Scientist: The target is a VapC family toxin from a type II toxin-antitoxin system of Prosthecobacter sp., and the binder is a nanobody, numbered sequentially along its chain.

Target: MKPYADTNFLTAFYSGGIHATQAERLIQQKATEGGGPIAVTFLTRMEVINSFQQQVYFTRNGVPGVHASPEAAMLEEALFLDDLRDGTFVHLMRIEDETLATVFEELVHRHTIKHGFRAYDSMHVASALILGCDTFWSFDTKARKLAELEGLKVN

Starting nanobody: QVQLVESGGGLVQAGGSLRLSCAASGYTNSDYVIGWFRQAPGKEREGVAAMRGSDDNTLYADSVKGRFTISRDKGKNTVYLQMDSLKPEDTATYYCAALFRRGYRKLDVQWGQGTQVTVSS

A model of the two together, with the target as the first chain:
Amino acid sequence: MKPYADTNFLTAFYSGGIHATQAERLIQQKATEGGGPIAVTFLTRMEVINSFQQQVYFTRNGVPGVHASPEAAMLEEALFLDDLRDGTFVHLMRIEDETLATVFEELVHRHTIKHGFRAYDSMHVASALILGCDTFWSFDTKARKLAELEGLKVN
Amino acid sequence: QVQLVESGGGLVQAGGSLRLSCAASGYTNSDYVIGWFRQAPGKEREGVAAMRGSDDNTLYADSVKGRFTISRDKGKNTVYLQMDSLKPEDTATYYCAALFRRGYRKLDVQWGQGTQVTVSS
């Protein structure tokens, strides 16, 4: 099994919330099966770093179910960046810009008119396909739907 | 039980220096992220600096870049904040806080008691 994890999944793993236990369990199961670290693209790295601060913003603006502090966000960012550097659970992988654009555009032309997928949904699924992943890990219903339409297994 | 103890605060004139220490006890593994936070009277607490592992994984608030340096003594389980070119606006209670991990599980952030830094004009 070669999973791809989108930003939604990684945010749950690093900053917590209702999906944190499920994210931890999936990563532990992958490690127990002898799997290596999960590939993280530059896009995903940027999104995850931003998401720690978004959780604080959502908390301060009364979004239900979000309980983030600025202090935890800073430490979670530092932990994520350290894991990427050391290859602990995650490691940075490059995707060629033109290859990503080509696969992304194919997904858009096939699916967006019918299902209304966002650009980030299509960018993540395109990345999973390019990296040769067979499974797509996300807690976002739309991202998972697009992954299934492209023949990826989902969590 | 993990405990964090800050030390090194005090009164200093503008332009001066102080070095804060944060000693971690009850956790013998050096696998944790630790940071410095500060809170001035009437203000929200803000992040100052954080690190884990090597020097390359340091983060600084914009307001302290170039003046403050976070470092670690690997042998003493202690993290330092060297504060140079201090300004009156650096006056605050400084806290260390750490995020520990056990296996695949992230633990809650642990806080120290704080140490006062006062910079006179």

How does it sit?

Colleague: All structures and binding outcomes here are computed, not measured. The nanobody lies along the target helix bearing E71, M74, L75, A78 and L79, covering it with V33 in CDR1, A50 and L59 in CDR2, L99 and V109 in CDR3, and framework residues F37 and W111. CDR3 also reaches a patch around target I27 and F89. Binder E44, R45, R101 and K106 form salt bridges with target R60, E71, D83 and E76, respectively.

Scientist: Binder S54 grazes target R85, while Y104 rests against target I27, Q28, A31 and F89. Does S54D/Y104P cost us any binding?

Colleague: Yes, predicted binding falls sharply, and no reliable pose emerges. Proline removes the aromatic ring and constrains the loop, which may matter, though either swap could be responsible.

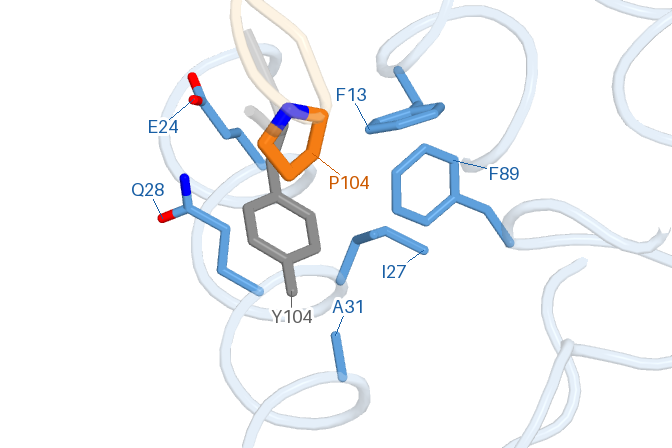
Y104P near target I27, Q28, A31 and F89, with the old side chain gray, the new one orange and target residues blue. The close-ups each come from a single predicted structure, whose polar contacts are dashed; the description keeps to bonds found in a majority of the models.

Scientist: Binder L59 lies against target E77 and A78, and Y104 occupies that same patch. How does binding shift, if at all, with L59N/Y104N?

Colleague: It shifts far downward in the prediction, with no dependable placement. Both swaps put small polar amides where larger side chains provide packing, plausibly leaving nonpolar surface uncovered.

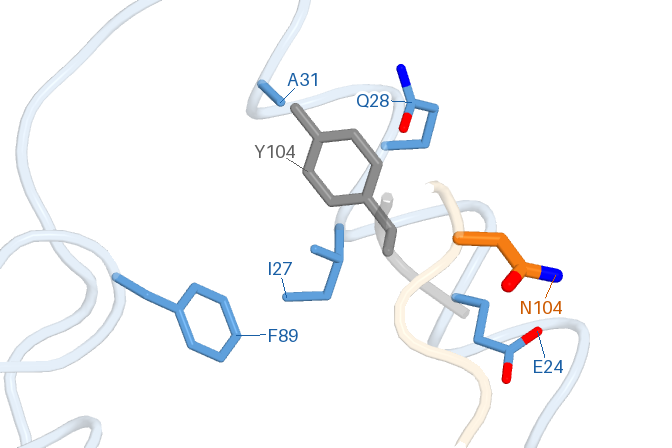
Y104N with target I27, Q28, A31 and F89.

Scientist: Binder G53 just brushes target D82, and Y104 meets the I27 patch. Does G53E/Y104W compromise recognition?

Colleague: Yes, modelled recognition is badly compromised, and the pose is uncertain. Glutamate could repel D82, or tryptophan could be too bulky for the patch.

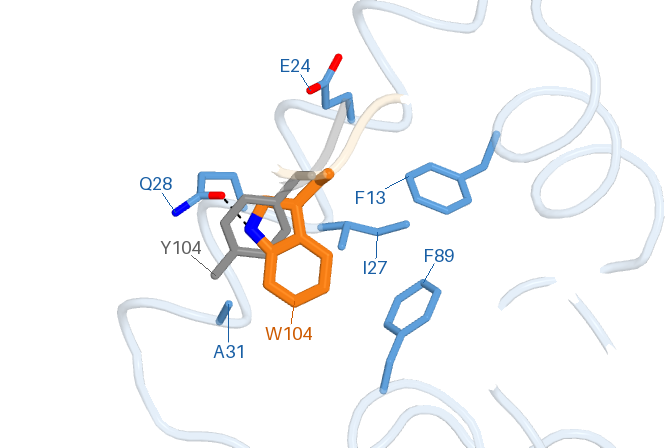
Y104W with target I27, Q28, A31 and F89.

Scientist: In CDR3, F100 has no consistent target contact and R105 only skims target E24. Does F100R/R105H cost us anything?

Colleague: No, it gains predicted binding and becomes the incumbent. H105 sits against E24 and hydrogen-bonds to it, and binder L99 picks up target L79. The shorter histidine may suit that gap. R100 has no lasting contact either, but an indirect contribution remains possible.

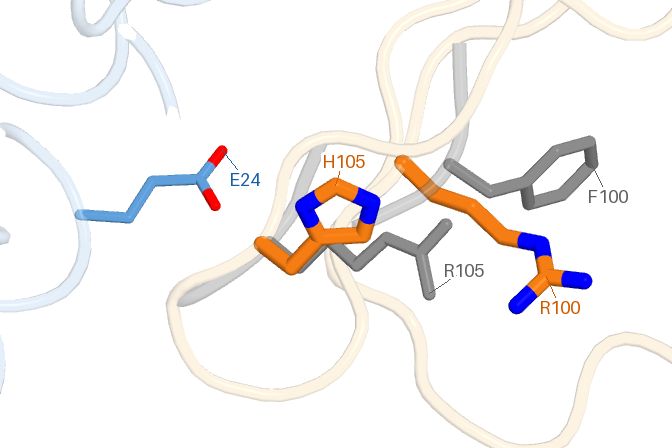
R105H and F100R, with target E24.

Scientist: Binder R52 leans on target A78 and L81, and V109 on A72 and L75. Can you tell me how binding shifts with R52K/V109I?

Colleague: Upward, by the prediction, so both swaps join the incumbent. K52 now lies against target D82 and forms a salt bridge with it, while I109 keeps valine's partners. The charge pair and a fuller nonpolar fit could each help.

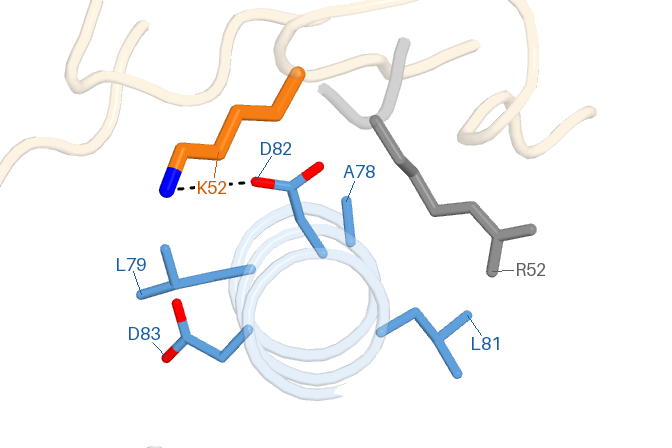
R52K with target A78, L79, L81 and D82.

Scientist: Binder Y104 still covers the I27 patch, and H105 bonds to target E24. Does Y104G/H105G compromise recognition?

Colleague: Yes, predicted recognition weakens, and the incumbent stays. Both glycines hydrogen-bond to E24 through their backbones, and G104 also reaches target T21. Binder R101 trades target L79, F89 and its D83 salt bridge for F13, while binder N57 meets R85. The loop apparently rearranges, and its new contacts don't repay the losses.

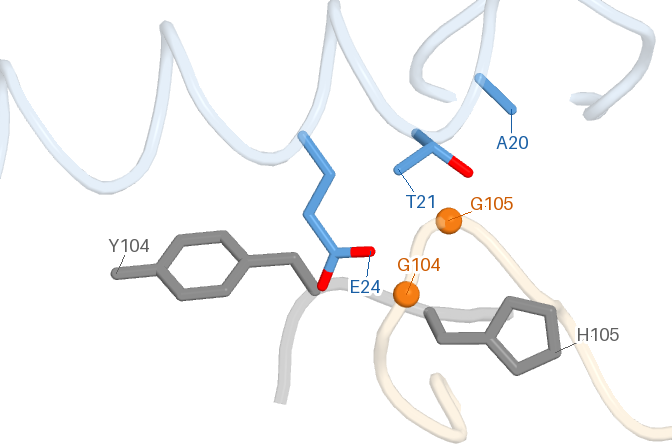
Y104G and H105G with target A20, T21 and E24, the old binder laid onto the new pose.

Scientist: Binder G35 lightly touches target L75, and L99 nestles against L75 and E76. Is there a cost to G35V/L99M?

Colleague: Yes, a large predicted loss, with no trustworthy pose. Valine may crowd L75 where glycine leaves room, or flexible methionine may fit less well than leucine.

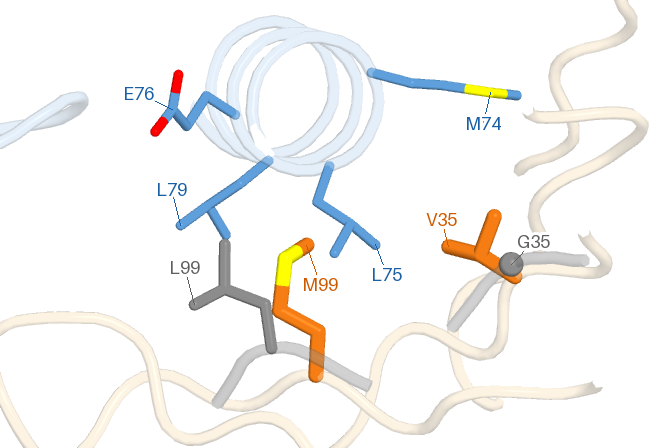
L99M and G35V with target M74, L75, E76 and L79.

Scientist: Binder V33 contacts target L75, A78 and L79. R101 lies against L79 and F89 and pairs with D83. Which way does binding move with V33L/R101M?

Colleague: Steeply downward in the model, which finds no convincing arrangement. Methionine cannot make the salt bridge, and leucine adds bulk against the helix. Either might explain it.

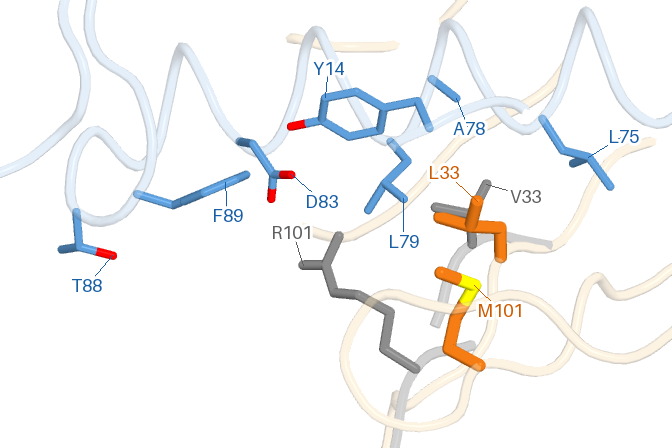
V33L and R101M with target L75, A78, L79, D83 and F89.

Scientist: Binder G35 and A97 each make only glancing contact with target L75. Does G35S/A97S compromise recognition?

Colleague: Yes, severely, as predicted, and the design has no settled pose. Even small hydroxyl groups may be unwelcome beside that leucine, where they could be buried without hydrogen-bond partners.

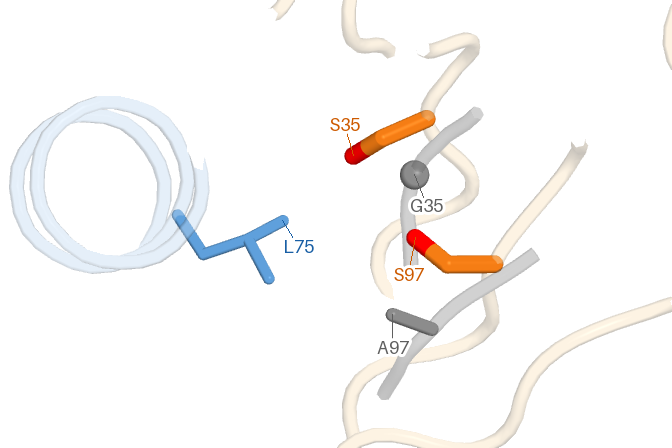
G35S and A97S with target L75.

Scientist: Take binder L59, against target E77 and A78, and Y104, on the I27 patch. Does L59I/Y104P cost us binding?

Colleague: Yes, much of the predicted binding is lost. I59 keeps leucine's partners and adds target M74, but P104 leaves the patch and only grazes T21 and E24. The H105 hydrogen bond to E24 and the K106 salt bridge to E76 disappear. That points toward a disturbed CDR3, without isolating proline.

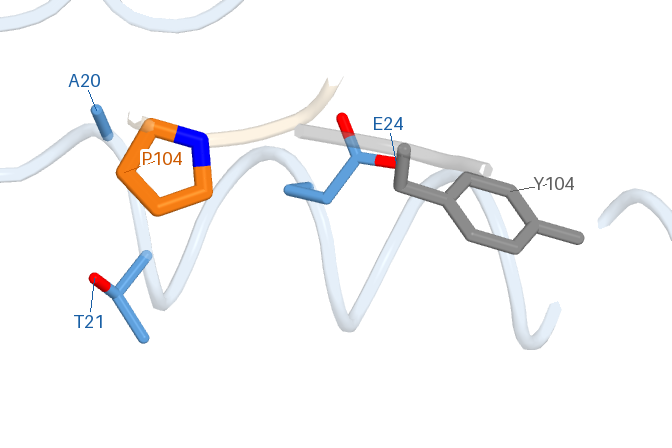
Y104P with target A20, T21 and E24, the old binder laid onto the new pose.

Scientist: Starting from those same leucine and tyrosine contacts, how does binding shift with L59F/Y104S?

Colleague: It is predicted to shift far downward. F59 touches target A78 and L81, giving up E77, and S104 sits against E24 instead of the patch. Every design replacing Y104 so far fares worse, suggesting a specific fit for tyrosine, although each carries another swap.

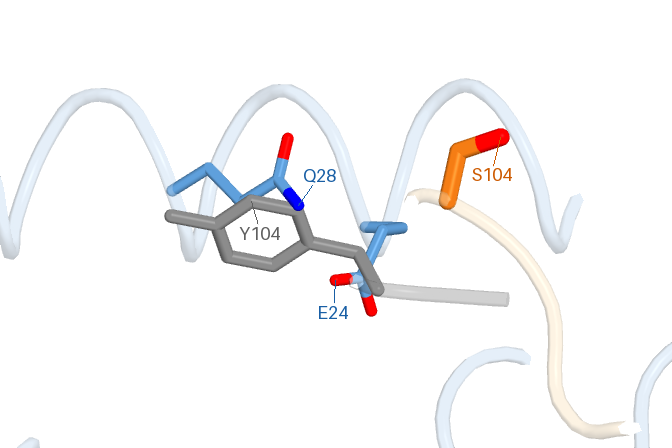
Y104S with target E24 and Q28, the old binder laid onto the new pose.

Scientist: Binder G35 skims target L75. K106 touches Y14 and S15, bonds to E24 through the backbone and forms a salt bridge with E76. Does G35D/K106Y compromise recognition?

Colleague: Yes, computed recognition drops greatly, leaving no credible pose. Aspartate brings charge beside a leucine, and tyrosine removes the charge that complements E76. Both are plausible causes.

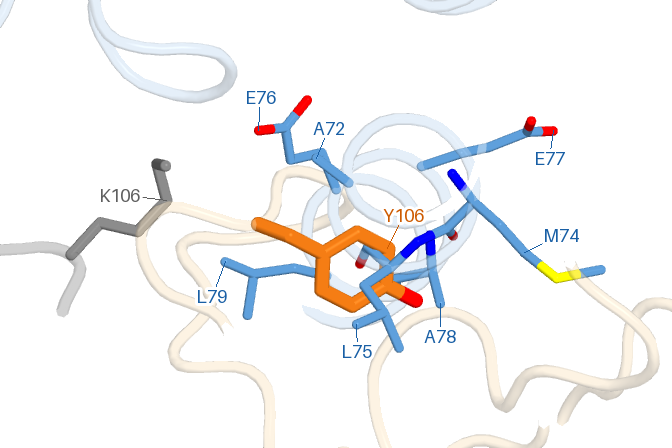
K106Y with target L75, E76 and L79, the variant laid onto the earlier design's pose.

Scientist: In CDR2, D56 brushes target R85, and T58 has no regular partner. Does D56G/T58R cost us anything?

Colleague: No, predicted binding improves, making this the incumbent. G56 only grazes target D82 and R85, and R58 has no stable contact. New hydrogen bonds appear elsewhere: binder D55's backbone to R85, N57 to the backbone of target L81, and K106 to that of Y14. Glycine may let the loop settle, or the more positive charge may suit this acidic surface. The swaps' own contacts don't explain the gain.

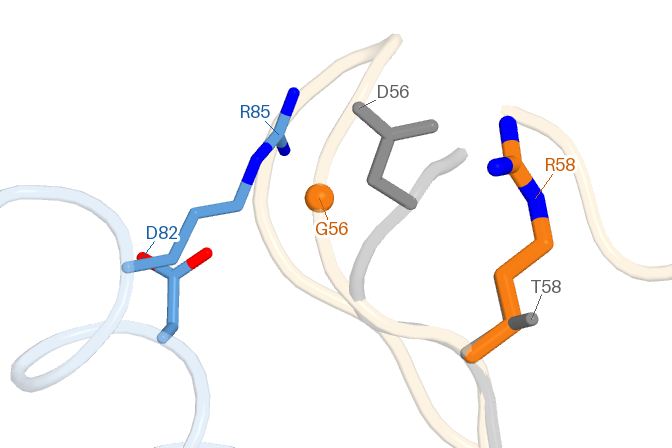
D56G and T58R with target D82 and R85, the old binder laid onto the new pose.

Scientist: Binder G53 now has no persistent contact, while H105 still bonds to target E24. How does binding shift with G53W/H105G?

Colleague: Far downward, the prediction says, with no reliable placement. Tryptophan could crowd CDR2, and glycine removes the side chain that holds E24. Their shares can't be separated.

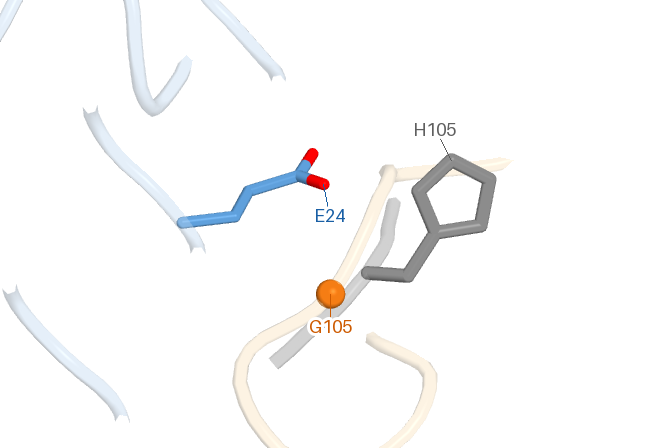
H105G with target E24.

Scientist: Binder V33 still meets target L75, A78 and L79. Does V33A compromise recognition?

Colleague: No, predicted recognition improves, and this swap alone earns the credit and enters the incumbent. A33 keeps L75 and L79 but releases A78. Binder K52 gains L79, L59 gains M74, and the G53 backbone bonds to D82, while the hydrogen bonds from D55 to R85 and N57 to L81 go. A smaller side chain may let the helix seat more snugly, consistent with the poor showing of the design containing V33L.

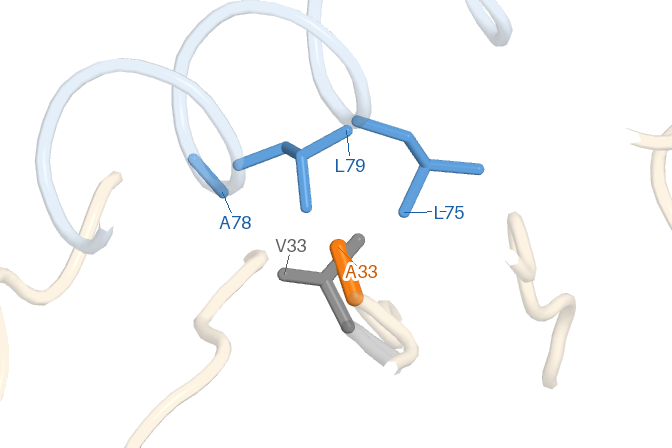
V33A with target L75, A78 and L79.

Scientist: Which design is best overall?

Colleague: That one, carrying V33A/R52K/D56G/T58R/F100R/R105H/V109I. It is predicted to bind far better than the start, with a confidently modelled interface.

Final nanobody: QVQLVESGGGLVQAGGSLRLSCAASGYTNSDYAIGWFRQAPGKEREGVAAMKGSDGNRLYADSVKGRFTISRDKGKNTVYLQMDSLKPEDTATYYCAALRRRGYHKLDIQWGQGTQVTVSS

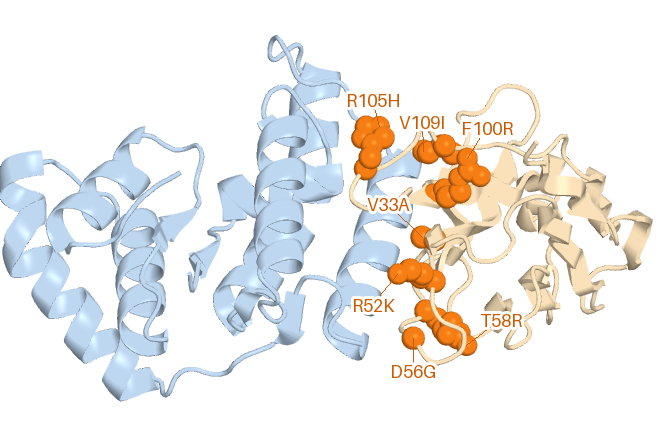
The final complex, with the target pale blue, the binder pale orange and side chains that differ from the start as orange spheres.

Scientist: So what does this target want from a binder?

Colleague: The predictions favor a close nonpolar fit around target M74, L75, A78 and L79, supplied by binder F37, A50, L59, L99 and I109, with a small alanine at 33. Around that core, they favor positive side chains facing target acids: R45 for E71, K52 for D82, R101 for D83 and K106 for E76. Binder W111 also rests against E71. In CDR3, they favor tyrosine at 104 for the target's I27 and F89 patch, and histidine at 105 to hydrogen-bond with E24.

They disfavor replacing binder Y104, removing the charge at 101 or 106, adding bulk or polarity at G35, putting a hydroxyl at 97, and enlarging G53. Those cautions all come from paired swaps, so the blame on any single position remains an inference.